The binder covers a surface of the WhiB family transcriptional regulator from Nonomuraea where leucine, phenylalanine and tryptophan side chains lie among polar and charged loops. All structures and binding effects described here are computed, not measured.

Target sequence: MATPDWGWTDWAACRGQDLVLFFGPAGEKQNEKRHREARAVAICDRCPVKLKCRQTAFVLKQDEGVWGGLGEEERKTKRRTWVKAMARQRVRAAV

Starting minibinder, 87 residues: NLTKEEKALLKKMVKSAKKMTKQQLKILTGGKATKKGYKEIDKFFKENEKAFKKAFKKYKKNKDSVLSVMADYMKIGDTQIDKILKQ

Folding the sequences together gives this model.
């Protein structure tokens, strides 16, 4: 099976933004992380491909950075719920 | 040349792409990928650092999205997945 298409990234609102806003610098303190992630999430909240981005991060179990409008901790929690929902639908994630 | 901070970010993003590539192999094999397959992904990412650095530099030049960089990294990792699946 071929890998998923990544062409949707062309529409992402994070275009032109600094990478460090989304992946964080080395040695970041928790207050700094919270503030940075909030800034990244605000950009994601206006992104036309936010939900596709979130689904991709859920399927591929991405644990770094801000994806789909979710910081690292919130994404871990919401992925758990998403996995349970996918099991009820009996739909295998295809990536 | 990349700054010290950019090199650290590059390493973090490449490590993230490697983890996602391994997860993709797990999905495509229905959980039946061998330890050899995962080790081949580790080796591939170590041996192809220049390709990942090139993709990072393209992002800097073009001001593309962070997702475009990760997509390029995943496409690079896909070549190794294809080899593992079609051996």
């Amino acid at each position: 099976m071929a890998t998923p298409d990544w062409g949707w990234t062309d529409w992402a609102a994070c275009r032109g933004q600094d990478l460090v806003l989304f992946f964080g610098p080395a040695g970041e303190k928790q207050n700094e992380k919270r503030h940075r992630e909030a800034r990244a999430v605000a950009i994601c909240d206006r992104c036309p491909v936010k939900l596709k981005c979130r689904q991709t991060a859920f399927v591929l179990k991405q644990d770094e950075g801000v994806w789909g409008g979710l910081g690292e901790e919130e994404r871990k929690t919401k992925r758990r719920t998403w996995v349970k929902a996918m099991a009820r639908q009996r739909v295998r994630a295809a990536v | 040349n990349l700054t010290k901070e950019e090199k650290a970010l590059l390493k973090k993003m490449v490590k993230s792409a490697k983890k996602m590539t391994k997860q993709q192999l797990k999905i495509l094999t229905g959980g039946k990928a061998t330890k050899k397959g995962y080790k081949e992904i580790d080796k591939f990412f170590k041996e192809n650092e220049k390709a990942f650095k090139k993709a990072f530099k393209k992002y800097k030049k073009n001001k593309d999205s962070v997702l475009s960089v990760m997509a390029d990294y995943m496409k690079i990792g896909d070549t190794q997945i294809d080899k593992i699946l079609k051996q």

## Candidate 1

Binder Ser65 touches target Cys14 and Arg15, and Met74 touches target Trp6. Is leucine in place of each an improvement over the starting design?

No, it is predicted to be a large step backward. Leu65 trades target Cys14 for Thr9, and binder Lys63 loses its backbone hydrogen bond to target Gly16. Extra bulk may displace this binder loop.

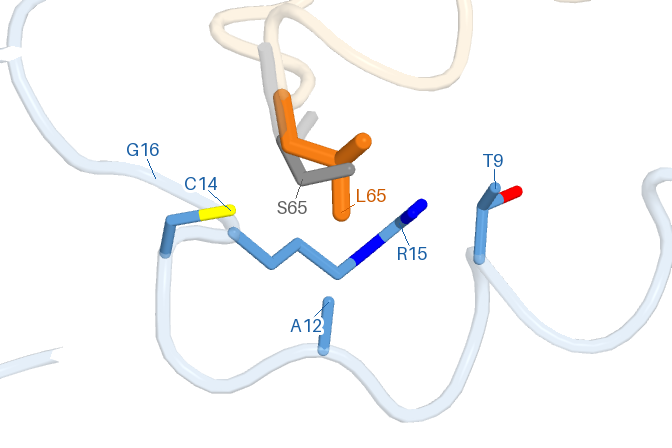
Leucine (orange) in place of Ser65 (gray), with target residues including Thr9, Cys14 and Arg15 in blue. Each close-up shows one of several predicted models, with close polar atoms joined by dashes; the description keeps to bonds found in a majority of the models.

## Candidate 2

What happens to binding with valine in place of Met13, which touches target Leu19 and Phe23, and leucine in place of Gln24, which touches target Thr3 and Leu60?

It likely stays put, so the starting design remains the incumbent. Val13 keeps both partners and Leu24 adds target Pro4, perhaps offsetting binder Asp78's lost hydrogen bond to target Thr3.

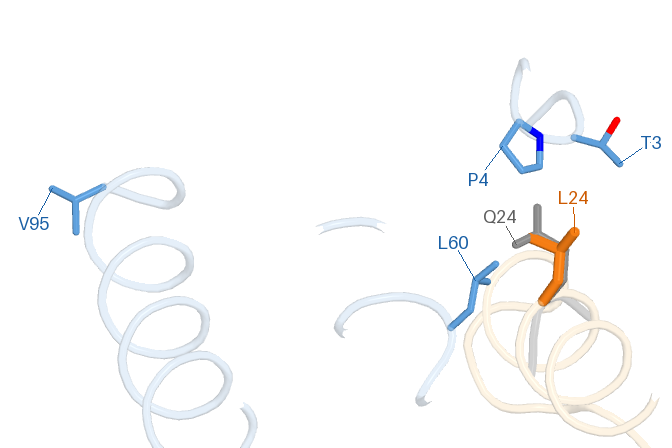
Leucine in place of Gln24, near target Thr3, Pro4 and Leu60.

## Candidate 3

Imagine methionine in place of Gln24, valine for Ile27, phenylalanine for Leu28 and proline for Ser68. The originals meet target Thr3 and Leu60, Val59, Met1 and, faintly, Thr9, respectively. How would affinity compare?

Predicted affinity is lower. Met24 and Phe28 reach target Pro4 and Pro68 meets target Arg15, but the shorter Val27 only grazes target Val59. Lost hydrogen bonds to the backbone of target Gly16 and Gln17 may contribute.

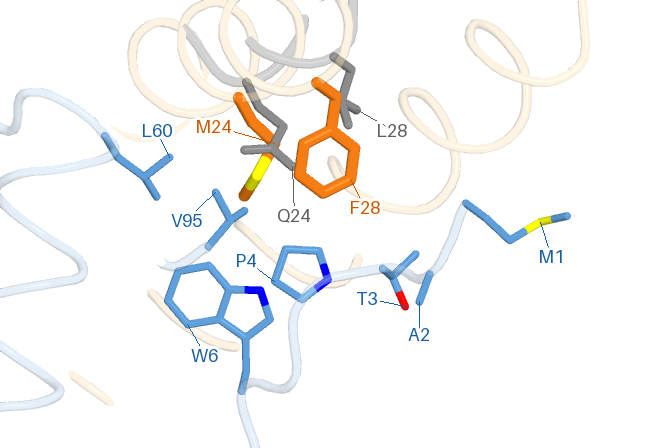
Methionine and phenylalanine in place of Gln24 and Leu28, near target Met1, Pro4 and Leu60.

## Candidate 4

Binder Val66 rests against target Cys14, Leu19, Phe22 and Phe23, Ser68 grazes target Thr9, and binder Lys15 and Asp82 lack steady partners. How does histidine in place of both Val66 and Asp82, with glutamate for Ser68 and arginine for Lys15, change affinity?

The modelled affinity rises, making this the incumbent. His66 keeps all but Leu19 and hydrogen-bonds to the backbone of the target's own Val66. Glu68 forms a salt bridge with target Arg15, despite nearby target Asp10. These polar links plausibly help, though neither is tested alone.

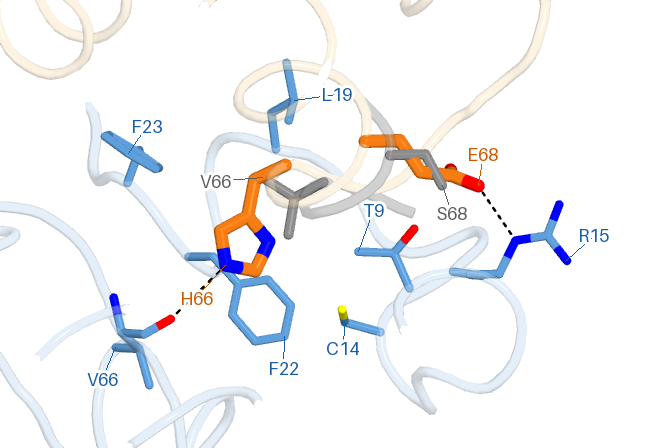
Histidine and glutamate in place of binder Val66 and Ser68, near target Arg15, Phe22, Phe23 and Val66.

## Candidate 5

Binder Ser16 hydrogen-bonds to target Gln62, while Gln24, Glu68 and Ala71 meet target Pro4, Arg15 and Trp6. Would threonine in place of Ser16, lysine for Gln24, isoleucine for Glu68 and asparagine for Ala71 bind better or worse?

Worse than the incumbent, by prediction. Thr16 and Ile68 still touch target Gln62 and Arg15, but the hydrogen bond and salt bridge vanish, a likely cost.

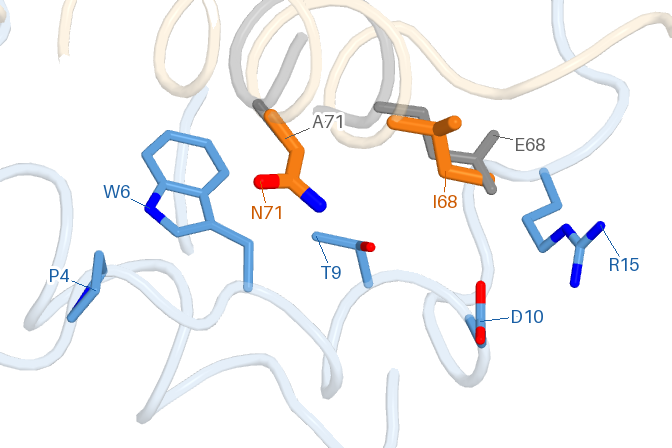
Isoleucine and asparagine in place of Glu68 and Ala71, near target Trp6 and Arg15.

## Candidate 6

Is alanine in place of Ser16, partner of target Gln62, with glutamate in place of Ser65, beside target Cys14 and Arg15, an improvement?

No, predicted binding falls sharply. Alanine lacks the hydroxyl that bonds to Gln62, and Glu65 touches only target Arg15, without a salt bridge. Either loss could matter.

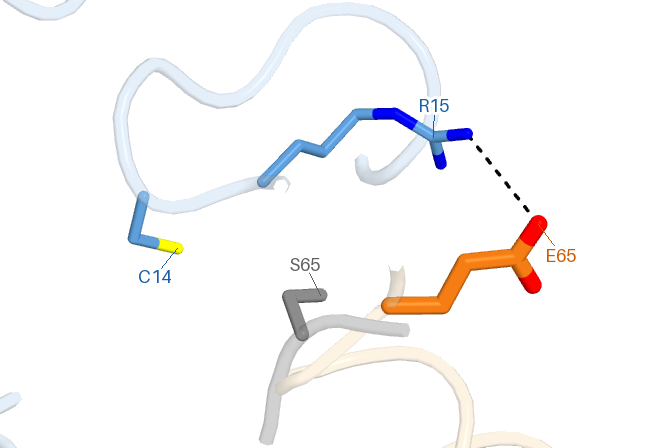
Glutamate in place of Ser65, near target Cys14 and Arg15.

## Candidate 7

Binder Leu9 covers target Leu19 and Phe23, Tyr59 hydrogen-bonds to that leucine's backbone, and Asp78 bonds to target Thr3, which His82 grazes. What happens to binding with arginine in place of both Leu9 and Asp78, phenylalanine for Tyr59 and leucine for His82?

It likely goes down. Arg9 takes over binder Lys12's hydrogen bond to the target Phe23 backbone, but the other new residues find no steady partner, which may explain the drop.

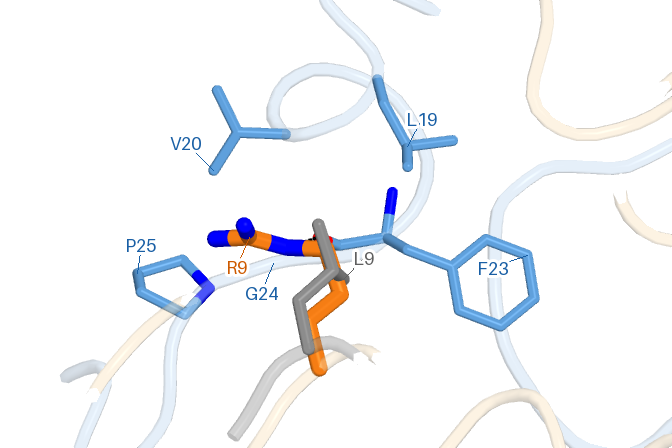
Arginine in place of Leu9, near target Leu19, Val20 and Phe23.

## Candidate 8

Imagine tyrosine in place of both Ser16 and Gln24, histidine for Lys63 and asparagine for Ala71, residues that meet target Gln62, Pro4, Gly16 and Trp6, respectively. How would affinity compare?

Much lower affinity is expected. The tyrosines hydrogen-bond to target Glu64 and the Ala2 backbone, but the bonds to target Gln62 and Gly16 disappear, as does binder Lys19's salt bridge. A large ring at position 16 may crowd its neighbours.

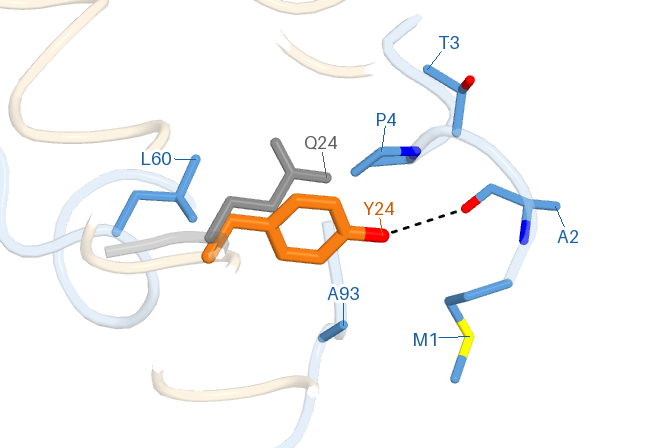
Tyrosine in place of Gln24, near target Ala2, Pro4 and Leu60.

## Candidate 9

Binder Ser16, Gln24, Leu28 and Ala71 meet target Gln62, Pro4, Met1 (faintly) and Trp6. How do proline, arginine, glutamate and leucine in their respective places change affinity?

They probably lower it greatly. Pro16 touches target Glu64 and loses the Gln62 bond, while binder Lys12 stops resting on target Phe23 and Glu64. Proline may distort the first helix here.

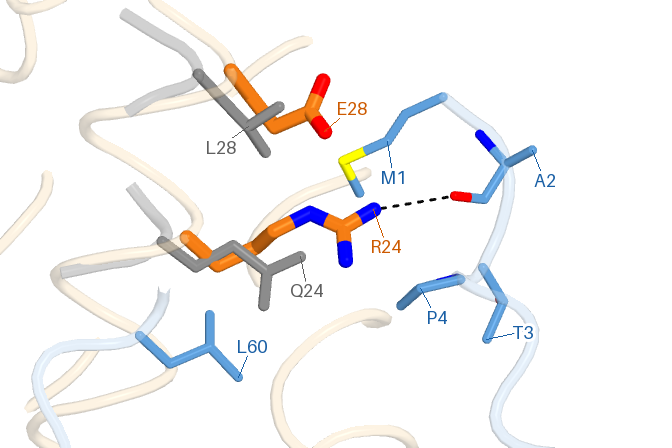
Arginine and glutamate in place of Gln24 and Leu28, near target Met1 and Pro4.

## Candidate 10

Binder Lys19 pairs with target Asp63, Met20 touches target Leu60 and Gln62, and Lys63 and His66 bond to the target backbone. Would histidine in place of Lys19, lysine for Met20, arginine for Lys63 and alanine for His66 bind better or worse?

Far worse, by prediction. No reliable arrangement emerges, so contacts cannot explain it. Removing the His66 ring and putting charge against a leucine are both suspects.

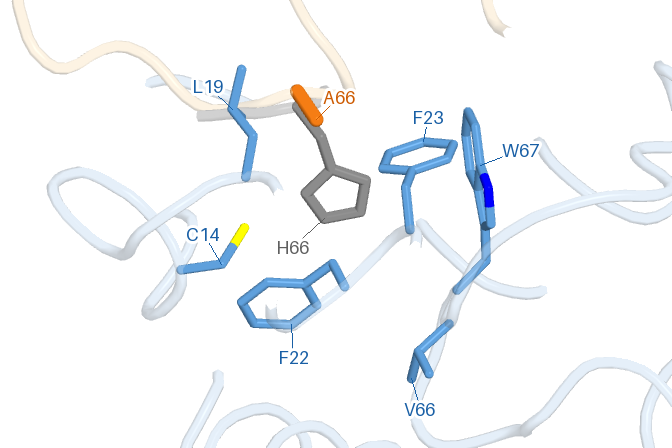
Alanine in place of His66, with target Phe22, Phe23 and Trp67.

## Candidate 11

Binder Leu9 and Met13 share target Leu19 and Phe23, and Leu28 brushes target Met1. Is tyrosine in place of both Leu9 and Leu28, with alanine for Met13, an improvement?

No, it is a predicted step backward. Tyr9 keeps its partners and Tyr28 bonds to the target Ala2 backbone, but Ala13 seems too short to reach the hydrophobic patch. Binder His66 also loses its hydrogen bond.

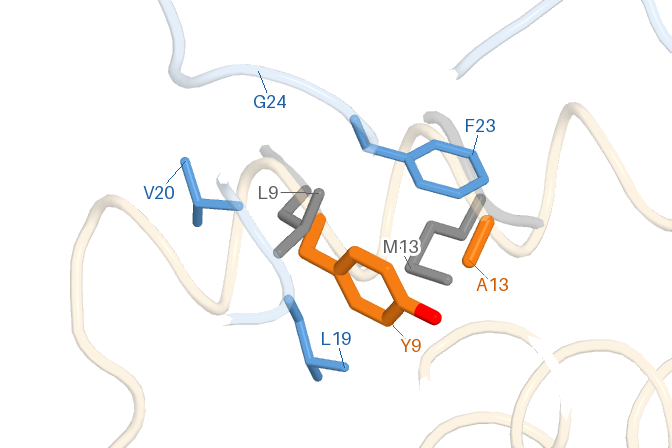
Tyrosine and alanine in place of Leu9 and Met13, near target Leu19 and Phe23.

## Candidate 12

Binder Gln24, Leu28 and Phe56 meet target Pro4, Met1 (faintly) and Leu19, and Ser65 meets target Cys14 and Arg15. What happens to binding with isoleucine in place of both Gln24 and Leu28, methionine for Phe56 and phenylalanine for Ser65?

It likely goes down. Phe65 adds target Thr9 and Ala12, but binder Ser16 loses its hydrogen bond and Ile27 leaves target Val59. The ring may shift the whole binder.

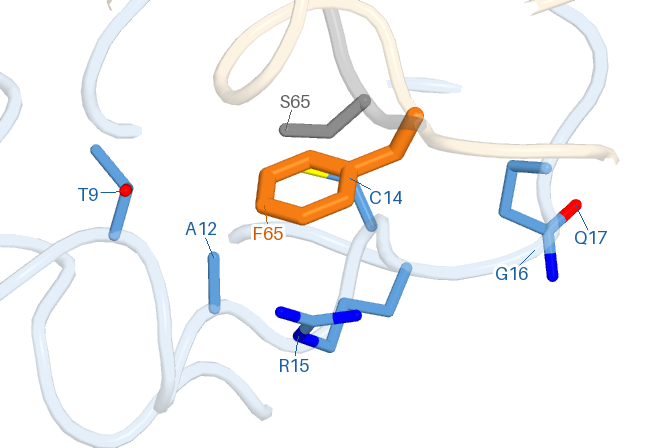
Phenylalanine in place of Ser65, near target Thr9, Ala12, Cys14 and Arg15.

## Candidate 13

Imagine leucine in place of Tyr59, which touches and hydrogen-bonds to target Leu19, and lysine in place of Asp64, which grazes it. How would affinity compare?

Predicted affinity is higher, and both substitutions join the incumbent. Yet Leu59 has no steady partner, and Lys64 sits near the similarly charged target Arg15. The contacts do not explain this gain.

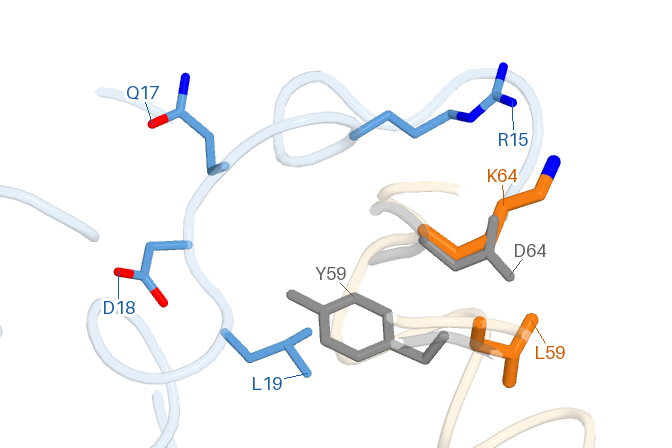
Lysine and leucine in place of Asp64 and Tyr59, with target Arg15 and Leu19.

## Candidate 14

Binder Ala8 grazes target Ala26, Ala51 has no steady partner, and Leu67 touches target Trp8, Thr9, Cys14, Cys53 and Trp67. How does lysine in place of both Ala8 and Ala51, with proline for Leu67, change affinity?

It is expected to raise it, and all three are carried forward. Lys8 settles against target Ala26, and Pro67 keeps every partner but Cys53. Proline often suits a helix's first turn and may steady this one, though its effect is not isolated.

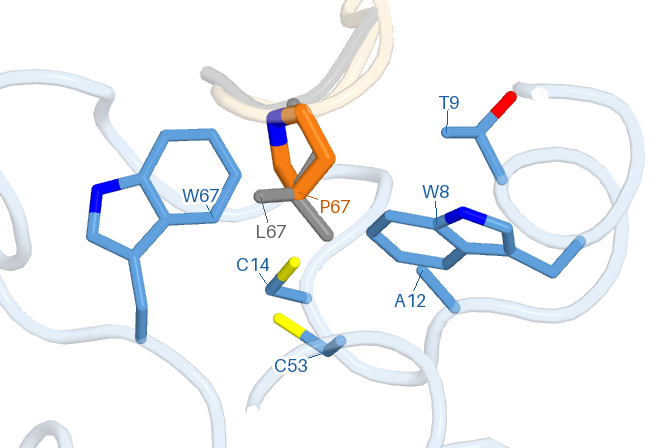
Proline in place of Leu67, near target Trp8, Cys14 and Trp67.

## Candidate 15

Would tyrosine in place of Lys63, backbone-bonded to target Gly16, with glutamate in place of Pro67, nestled against target Trp8 and Trp67, bind better or worse?

Far worse than the incumbent, by prediction, and the binder cannot be placed confidently. Burying a charge between tryptophans is one possible cause.

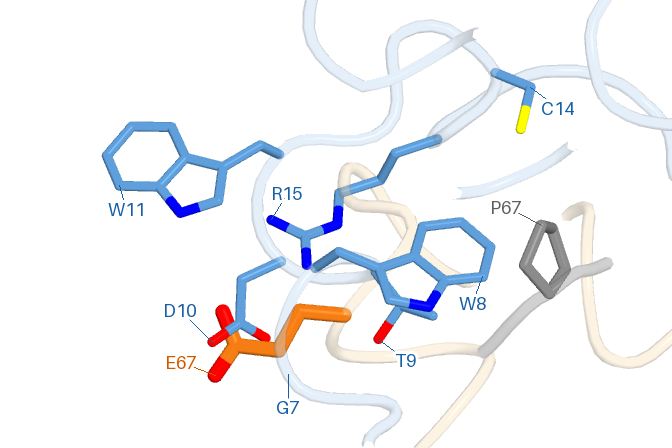
Glutamate in place of Pro67, laid onto the earlier design's pose near target Trp8, Thr9 and Cys14.

## Candidate 16

Binder Met13 touches target Phe23, His66 bonds to the target Val66 backbone, and Glu68 pairs with target Arg15. Is leucine in place of Met13, with isoleucine for His66 and aspartate for Glu68, an improvement?

No, modelled binding is much weaker. Leu13 keeps its partner and Asp68 the salt bridge. Ile66 gains target Leu19 but loses Phe22 and the hydrogen bond, suggesting that greasy packing cannot replace histidine here.

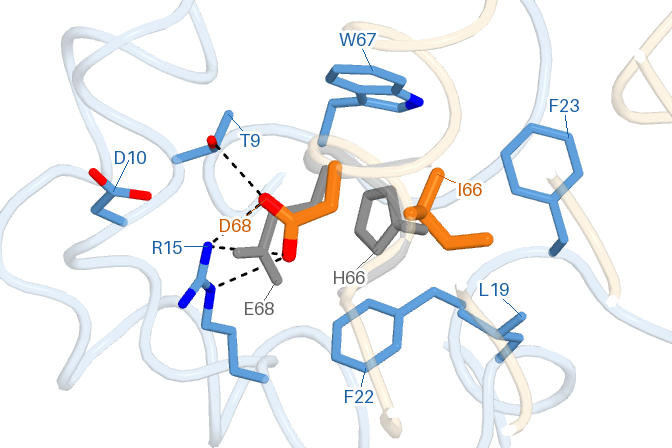
Isoleucine and aspartate in place of His66 and Glu68, near target Arg15, Phe22 and Phe23.

## What does this target want?

The best design combines candidates 4, 13 and 14, and is predicted to bind far better than the start, with a confidently modelled interface.

Final sequence: NLTKEEKKLLKKMVRSAKKMTKQQLKILTGGKATKKGYKEIDKFFKENEKKFKKAFKKLKKNKKSHPEVMADYMKIGDTQIHKILKQ

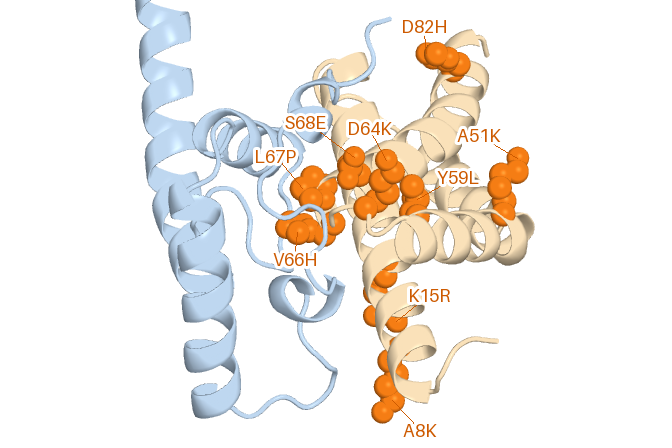
The final complex, with the target pale blue, the binder pale orange and substituted side chains as orange spheres.

The predictions favor hydrophobic side chains at binder positions 9, 13, 56 and 70 over target Leu19 and Phe23, at 20 and 27 against target Leu60 and Val59, and at 71 and 74 on target Trp6. They also favor histidine at 66 for combined packing and hydrogen bonding, proline at 67 beside the tryptophans, glutamate at 68 facing target Arg15, and a backbone bond from 63 to target Gly16.

They disfavor replacing the small serines at 16 and 65, shrinking 13 to alanine, or putting charge at 20 or 67. Because every candidate changes several residues, these preferences remain inferences.